Client: The target is a Roadblock/LAMTOR2 domain-containing protein from Verrucomicrobiota, possibly just one domain of it. The site is a largely helical surface with adjoining loops, and the binder is a nanobody.

Target sequence: MQKTSALKGVAGALVAMQDGLLVADHLPPGLNGETIAAFLPQMFTRVLQYGKELKFGEANNFTITVDNVPLKIFKAGGVFFTVLGRAGESLPEPHLSIIAAQLAPQNK

Starting binder: QVQLVESGGGLVQVGGSLRLSCVVSGSVFSLGLMGWYRQAPGKRREMVADIDSDGFTNYAGSVKGRFTISRDNAKKTSYLQMNNVKPEDTGVYYCRLPTAGSYWGQGTQVTVSS

Predicted structure:
Amino acid sequence: MQKTSALKGVAGALVAMQDGLLVADHLPPGLNGETIAAFLPQMFTRVLQYGKELKFGEANNFTITVDNVPLKIFKAGGVFFTVLGRAGESLPEPHLSIIAAQLAPQNK
Amino acid sequence: QVQLVESGGGLVQVGGSLRLSCVVSGSVFSLGLMGWYRQAPGKRREMVADIDSDGFTNYAGSVKGRFTISRDNAKKTSYLQMNNVKPEDTGVYYCRLPTAGSYWGQGTQVTVSS
């Protein structure tokens, strides 16, 4: 997570199990990684349900933006990879997609 | 300050039913997300179900259709109704309250016997 947080446009990152248990994080002060991780299954379940109902297929990532701060969430095999951006800056999406693909081992 | 107390665990026969309760005590402004996890011997702790403040539920695939989570906000309580239990449901069941930090209960043992 520390190397992901060093990327341009990234303020923090975390990895959680798909059941909402935190694996690792590197976050700005004031953010609780265990709390964020606990909400990820709820968020993804809703997105997956609606994507299937709309016949868009199975979602594997999405982004929410609050006050120009992006939060990008990947479902990568058995984990969630979540990246917090910086206000008004673009996320390094190609790099983040590569990291997410590397985190999706079949056995974890 | 905040304490989570599980109850209702015990011995149950395969195919039977059991209802677990988790009471939240202490100074809690908002309950938020309420969850149930379990840990079998030699395995990691895993999510069973959770329910948010709007009543939206999420279940592990292994329990969907058999278990039901619910909440009573007036009593600061979440419930896990376990129906048609299987041997693989054996373990220690913990409630979780992640909204004001990472709060966990002490756990209640559920043992499924044939």

Consultant: None of these binders has been made or assayed; structures and outcomes alike are predictions. Numbering is sequential along each chain, with no antibody scheme.

At the start, the binder's CDR1 and CDR2 loops face the target helix from Ala38 to Arg46, while CDR3 lies by target Glu34 and Thr35. Binder framework residues Tyr37, Arg44, Met47 and Trp104 meet the target loop carrying Asp19 and Leu21.

Client: The first round combines binder mutations p.Leu33Ile, p.Asp54Glu, p.Thr99Glu and p.Ser102Gly. On the target, Ala38, Phe39 and Gln42 support binder Leu33, and Glu34 hydrogen-bonds to binder Ser102. Binder Asp54 grazes target Arg46, and Thr99 grazes target Thr35 and Phe39. Does the set improve complementarity?

Consultant: No, predicted binding worsens greatly, and no reliable binding arrangement emerges. Losing the serine's hydrogen bond may contribute, but the mutations cannot be separated. The starting design remains the current lead.

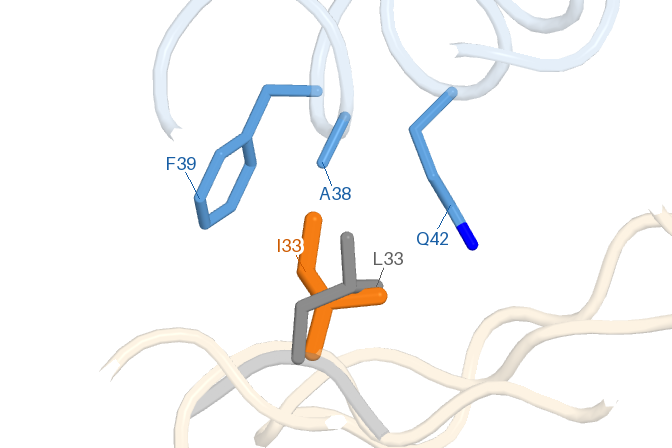
Binder p.Leu33Ile is overlaid on the earlier pose near target Ala38, Phe39 and Gln42, with the old side chain gray, the new orange and the target blue. Here and below, any dashes link polar atoms that lie close in one sampled model; only those that persist from model to model count as bonds in the text.

Client: CDR3 Pro98 rests against target Ala38 and makes a backbone hydrogen bond to target Thr35. Which way does p.Pro98Ala shift affinity?

Consultant: Upward; predicted affinity rises, making this the current lead. Binder Ala98 sits against target Thr35, which gains backbone hydrogen bonds from binder Thr99 and Gly101. Removing proline's ring plausibly lets the loop settle there, outweighing the hydrogen bonds lost from binder Asn58 to target Thr45 and binder Ser102 to target Glu34.

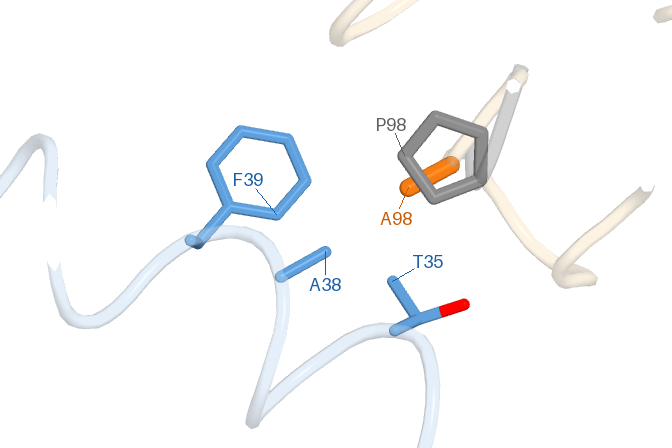
Binder p.Pro98Ala appears with target Thr35, Ala38 and Phe39.

Client: Next, p.Leu33Ser joins p.Asp50Tyr, p.Asp52Tyr and p.Phe56Trp. In CDR2, Asp50 hydrogen-bonds to target Gln42, Asp52 forms a salt bridge with target Arg46, and Phe56 covers target Gln42, Thr45 and Arg46. Is this a weaker or stronger partner?

Consultant: Far weaker, the prediction suggests, with no dependable placement. Shrinking the leucine while replacing two acidic contacts with bulky rings may disrupt both packing and charge pairing.

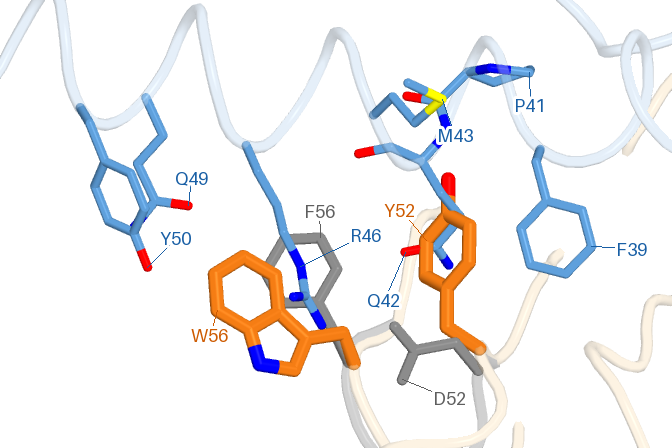
Binder p.Phe56Trp and p.Asp52Tyr are overlaid on the earlier pose near target Gln42, Arg46 and Gln49.

Client: Binder Thr99 and Gly101 now make backbone hydrogen bonds to target Thr35. Do p.Thr99Ile and p.Gly101Tyr improve the fit?

Consultant: No, modelled binding worsens sharply, and the new contacts are uncertain. Greater bulk may disturb the loop shape that supports those bonds.

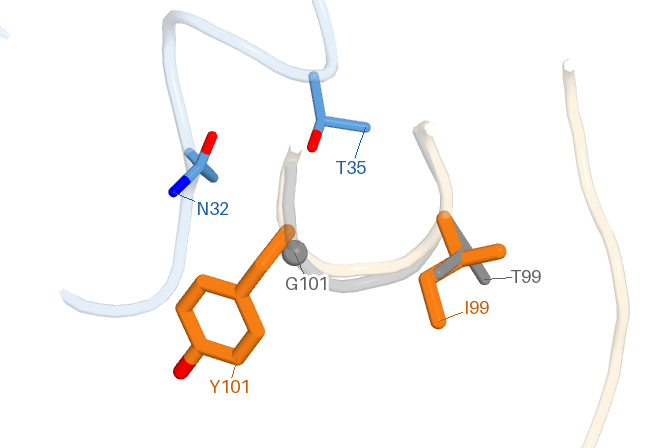
Binder p.Gly101Tyr and p.Thr99Ile appear with target Asn32 and Thr35.

Client: Take p.Asp54Asn, p.Ala100Leu, p.Gly101Val and p.Ser102Phe. Binder Asp54 skims target Arg46; in CDR3, Ala100 skims target Asn32 and Thr35, Gly101 bonds to that threonine, and Ser102 leans on target Glu34. Where does affinity go?

Consultant: Steeply downward, by prediction, with no clear docking position. Three larger hydrophobic side chains probably suit this polar patch poorly, although the lost charge could also matter.

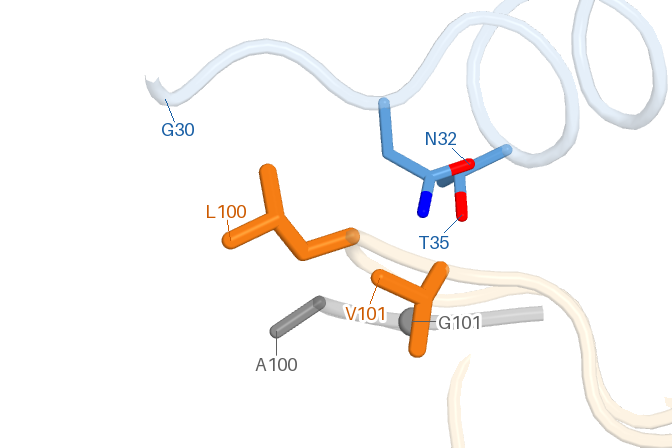
Binder p.Gly101Val and p.Ala100Leu are overlaid on the earlier pose near target Gly30, Asn32 and Thr35.

Client: Consider p.Leu33Ile, p.Asp54Ser, p.Phe56Glu and p.Ala98Thr. Binder Leu33 and Phe56 both contact target Gln42, binder Asp54 is near target Arg46, and binder Ala98 meets target Thr35. Weaker or stronger?

Consultant: Much weaker, it appears from the model, which cannot place the binder reliably. Losing the aromatic ring and adding a branched residue at 98 are both plausible causes.

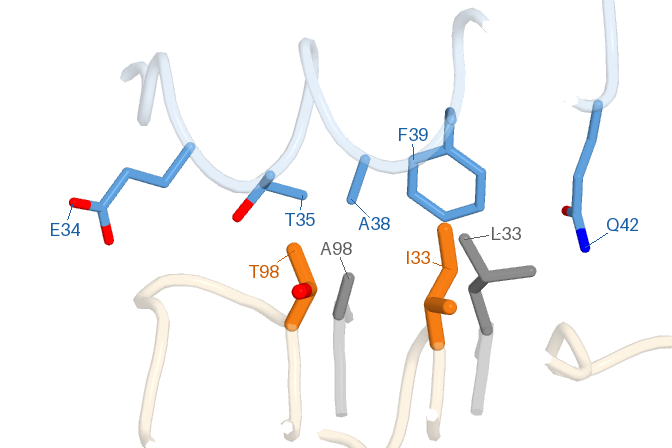
Binder p.Leu33Ile and p.Ala98Thr appear with target Thr35, Ala38, Phe39 and Gln42.

Client: CDR3 Arg96 hydrogen-bonds to the target backbone at Gly20 and Glu34 and lies against target Ala38. Does p.Arg96His improve complementarity?

Consultant: No, predicted binding is far worse. Histidine loses both bonds and only brushes target Ala38; new packing between binder Ala98 and target Phe39 does not compensate. Arginine's reach and multiple hydrogen-bond donors seem necessary to bridge the target's loop and helix.

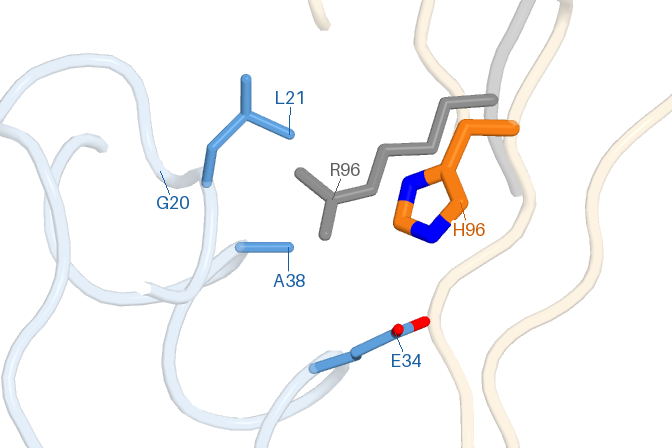
Binder p.Arg96His appears with target Gly20, Leu21, Glu34 and Ala38.

Client: Now come p.Ile51Pro, p.Ala98Leu, p.Thr99Leu and p.Gly101Met. CDR2 Ile51 hardly reaches target Gln42, while the other three contact target Thr35. Which direction do you predict?

Consultant: Downward; affinity likely drops a long way, and the computed complex is unreliable. Proline could distort the CDR2 backbone, and the larger residues could crowd CDR3.

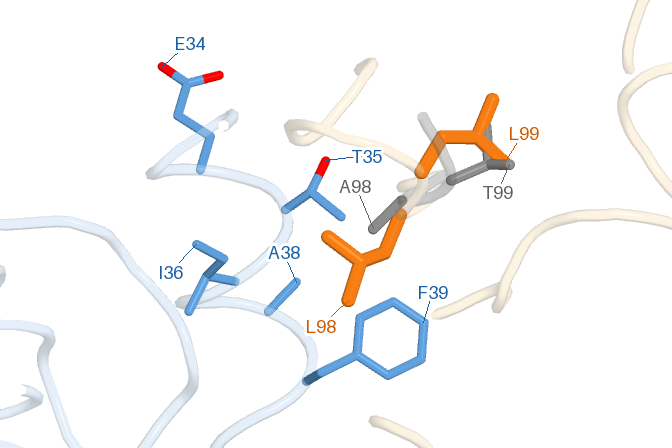
Binder p.Thr99Leu and p.Ala98Leu are overlaid on the earlier pose near target Thr35, Ala38 and Phe39.

Client: Binder Asp52 has its salt bridge to target Arg46, and binder Thr99 its backbone bond to target Thr35. Is a variant with p.Asp52Ser and p.Thr99Ser weaker or stronger?

Consultant: Stronger, by prediction, so both join Ala98 in the current lead. Binder Ser99 keeps the backbone bond. Target Arg46 now hydrogen-bonds to binder Ser52 and forms a salt bridge with binder Asp54. That shared hold may explain the gain, though neither mutation is assessed alone.

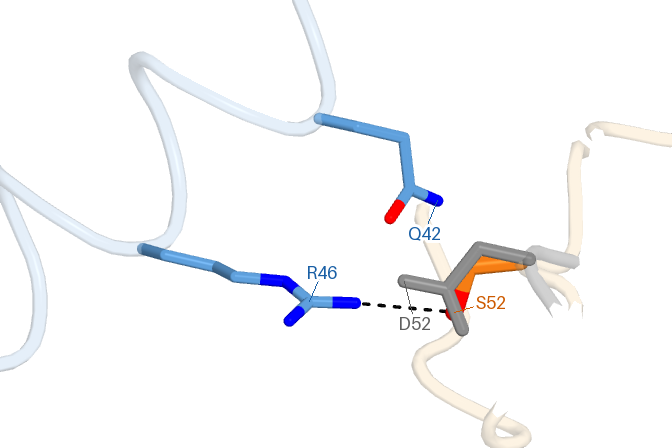
Binder p.Asp52Ser appears with target Gln42 and Arg46.

Client: This round has p.Asn58Thr, p.Arg96Glu, p.Gly101Tyr and p.Ser102Tyr. CDR2 Asn58 lightly contacts target Pro41, Gln42 and Thr45; the CDR3 residues engage target Gly20, Glu34, Thr35 and Ala38. Does the fit improve?

Consultant: No, computed binding deteriorates severely, leaving no trustworthy contacts. Glutamate cannot donate arginine's hydrogen bonds and may repel target Glu34, though the other mutations could share the blame.

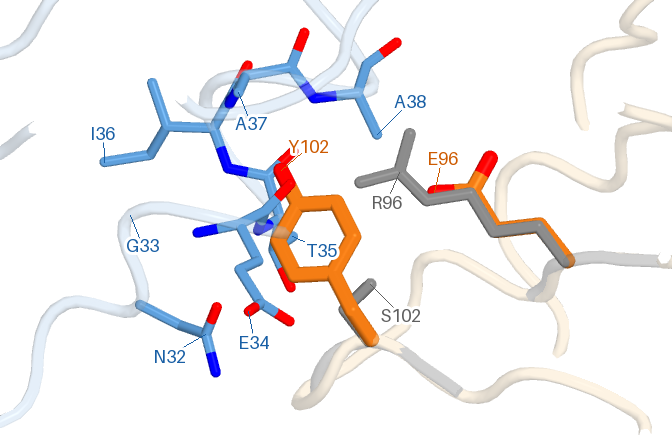
Binder p.Arg96Glu and p.Ser102Tyr are overlaid on the earlier pose near target Glu34, Thr35 and Ala38.

Client: Binder Ser102 rests on target Glu34. Which way does p.Ser102Ala move affinity?

Consultant: Neither way; predicted affinity is about the same, and the current lead keeps serine. Alanine preserves the packing, suggesting that the hydroxyl adds little here.

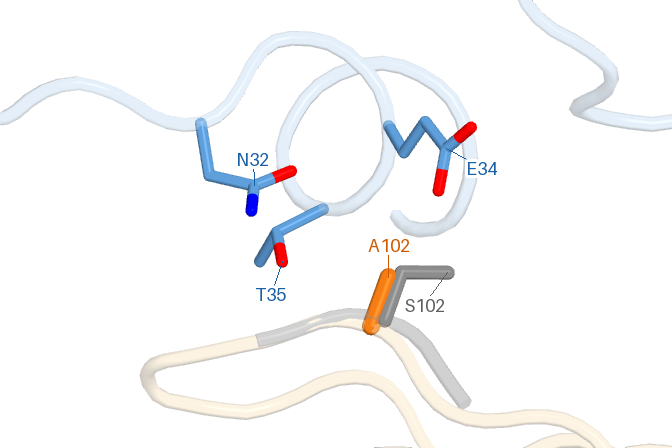
Binder p.Ser102Ala appears with target Asn32, Glu34 and Thr35.

Client: Binder Gly101 offers a backbone bond to target Thr35. Is the p.Gly101Asn variant a weaker or stronger partner?

Consultant: Apparently neither, in the model, so it is not adopted. Asparagine keeps that bond and adds one to target Asn32. The new bond may merely repay the cost of displacing water.

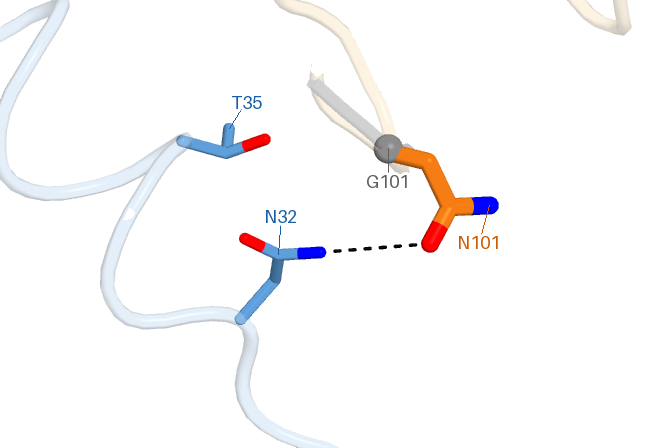
Binder p.Gly101Asn appears with target Asn32 and Thr35.

Client: In the current lead, Ala98 nestles against target Thr35 and Phe39. Does p.Ala98Val improve complementarity?

Consultant: No, predicted binding worsens. Valine adds contact with target Ala38, but binder Arg96 loses its packing there, and binder Gly101 loses its bond to target Thr35. The branched side chain seems to gain room at its neighbours' expense.

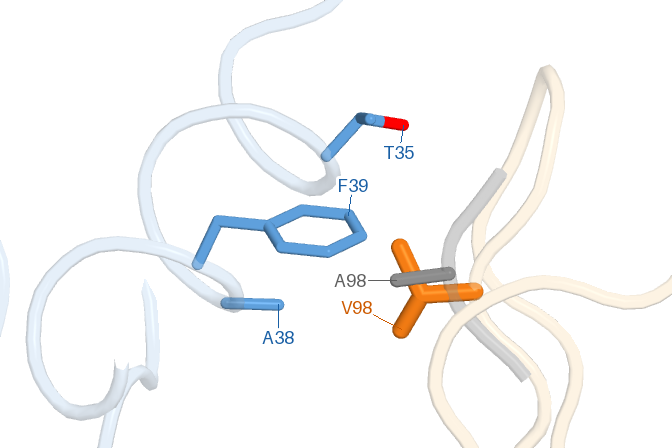
Binder p.Ala98Val appears with target Thr35, Ala38 and Phe39.

Client: Binder Leu33 contacts target Ala38, Phe39 and Gln42, and binder Gly101 bonds to target Thr35. How does pairing p.Leu33Ile with p.Gly101Asn shift affinity?

Consultant: In neither direction; expected affinity is about unchanged, and the current lead stands. Isoleucine gives up target Ala38 but keeps the other contacts, while asparagine again reaches target Asn32. Both seem tolerated.

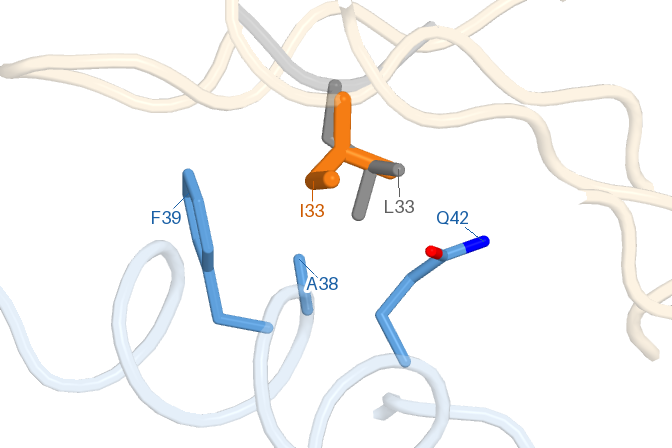
Binder p.Leu33Ile appears with target Ala38, Phe39 and Gln42.

Client: Binder Asp50 both hydrogen-bonds to and presses against target Gln42, whereas binder Asn58 only skirts that helix. Do p.Asp50Ser and p.Asn58Asp make a weaker or stronger partner?

Consultant: Weaker, the prediction indicates. Binder Asp58 gains packing and a hydrogen bond with target Thr45, while binder Ser50 keeps the bond to target Gln42 but loses the packing. Serine may be too short, or the relocated charge unfavorable; the contacts do not settle it.

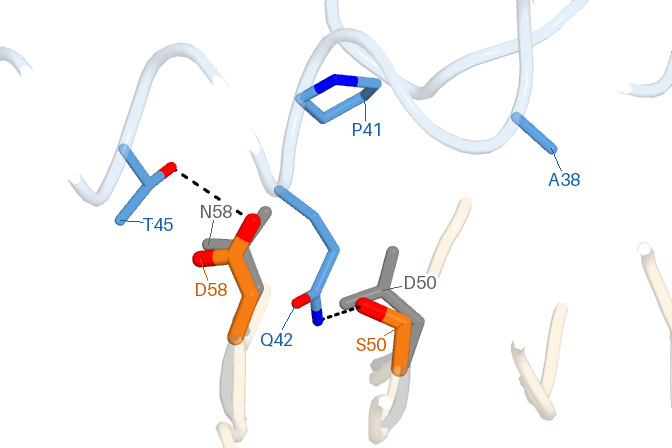
Binder p.Asn58Asp and p.Asp50Ser appear with target Pro41, Gln42 and Thr45.

Client: Next are p.Leu33Ile, p.Phe56Trp, p.Ala100Lys and p.Gly101Asn. Binder Phe56 lies on target Thr45 and Arg46, with a backbone bond to target Gln42. Binder Ala100 grazes target Asn32 and Thr35, and binder Leu33 and Gly101 sit as before. Does complementarity improve?

Consultant: Yes, predicted binding improves, and all four enter the current lead. Binder Trp56 keeps the backbone bond, spreads over target Gln42, Arg46 and Gln49, and hydrogen-bonds to target Thr45. Binder Lys100 adds a backbone bond to target Thr35. Binder Ile33 and Asn101 repeat the contacts they make as a neutral pair, so the gain probably involves the broader ring, the lysine or both.

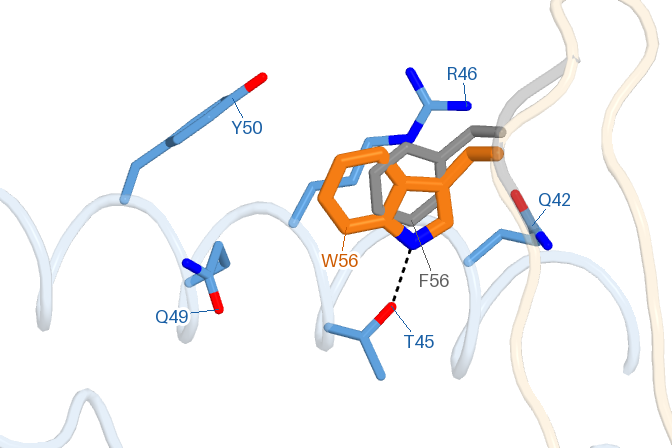
Binder p.Phe56Trp appears with target Gln42, Thr45, Arg46 and Gln49.

Client: With binder Trp56 placed that way and Ser52 bonded to target Arg46, where do p.Ser52Asp and p.Trp56Phe send affinity?

Consultant: Downward; modelled affinity drops. Binder Asp52 contacts target Gln42 and regains its salt bridge to target Arg46, but phenylalanine loses the hydrogen bond to target Thr45 and the packing against target Gln42 and Gln49. This supports the serine and tryptophan together, without isolating either.

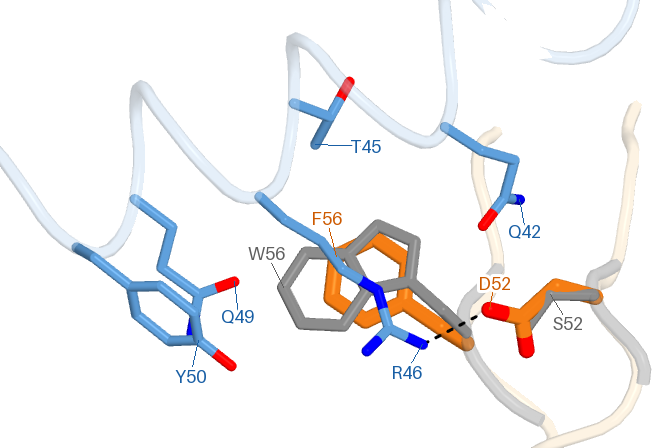
Binder p.Trp56Phe and p.Ser52Asp appear with target Gln42, Thr45, Arg46 and Gln49.

Client: Binder Asp54 forms a salt bridge with target Arg46. Is the p.Asp54Phe variant weaker or stronger?

Consultant: Far weaker, by prediction, with no convincing bound arrangement. A bulky, uncharged ring cannot supply the salt bridge, which likely accounts for the loss.

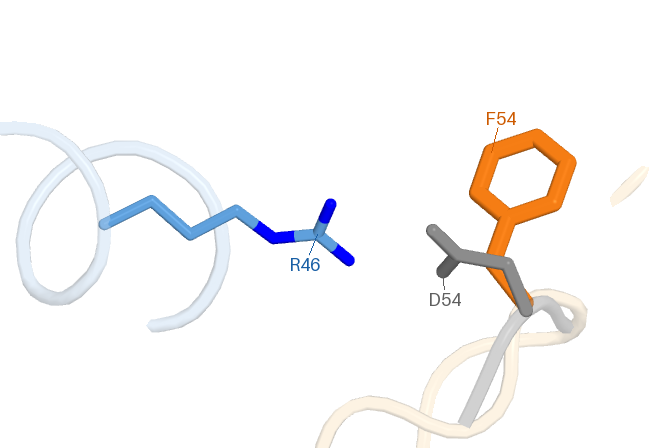
Binder p.Asp54Phe is overlaid on the earlier pose near target Arg46.

Client: Which design comes out best overall?

Consultant: The one carrying p.Leu33Ile, p.Asp52Ser, p.Phe56Trp, p.Pro98Ala, p.Thr99Ser, p.Ala100Lys and p.Gly101Asn. Its predicted binding is far better than the starting design's, and its interface is modelled with confidence.

Final sequence: QVQLVESGGGLVQVGGSLRLSCVVSGSVFSLGIMGWYRQAPGKRREMVADISSDGWTNYAGSVKGRFTISRDNAKKTSYLQMNNVKPEDTGVYYCRLASKNSYWGQGTQVTVSS

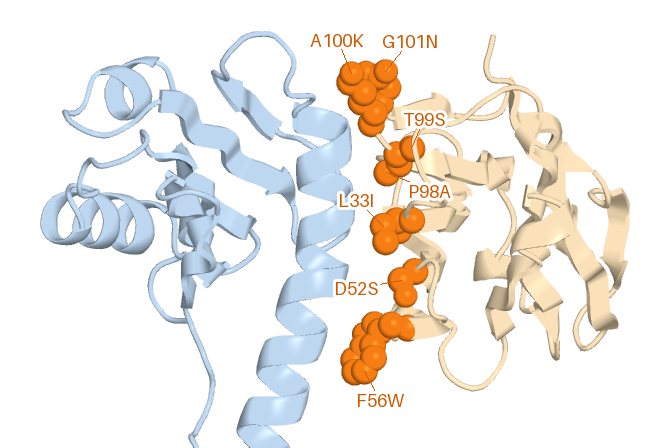
The whole final complex shows the target in pale blue and the binder in pale orange, with side chains that differ from the start as orange spheres.

Client: So what does this target want from a binder?

Consultant: In CDR3, the predictions favor Arg96 reaching the target backbone at Gly20 and Glu34, a small alanine at 98, and a loop whose backbone at 99 to 102 hydrogen-bonds to target Thr35. Glycine or asparagine serves at 101, and serine or alanine at 102.

In CDR2, they favor small, polar Ser52 and acidic Asp54 around target Arg46, a broad aromatic tryptophan at 56, Asp50 against target Gln42, and Asn58 by target Thr45. CDR1 position 33 accepts leucine or isoleucine against target Phe39. The framework contacts with target Asp19 and Leu21 persist, though no round probes them.

The predictions argue against replacing binder Arg96, removing the charge at 54 or enlarging Ala98. They also disfavor loading binder positions 99 to 102 with bulky hydrophobic side chains, although that evidence comes only from combined mutations.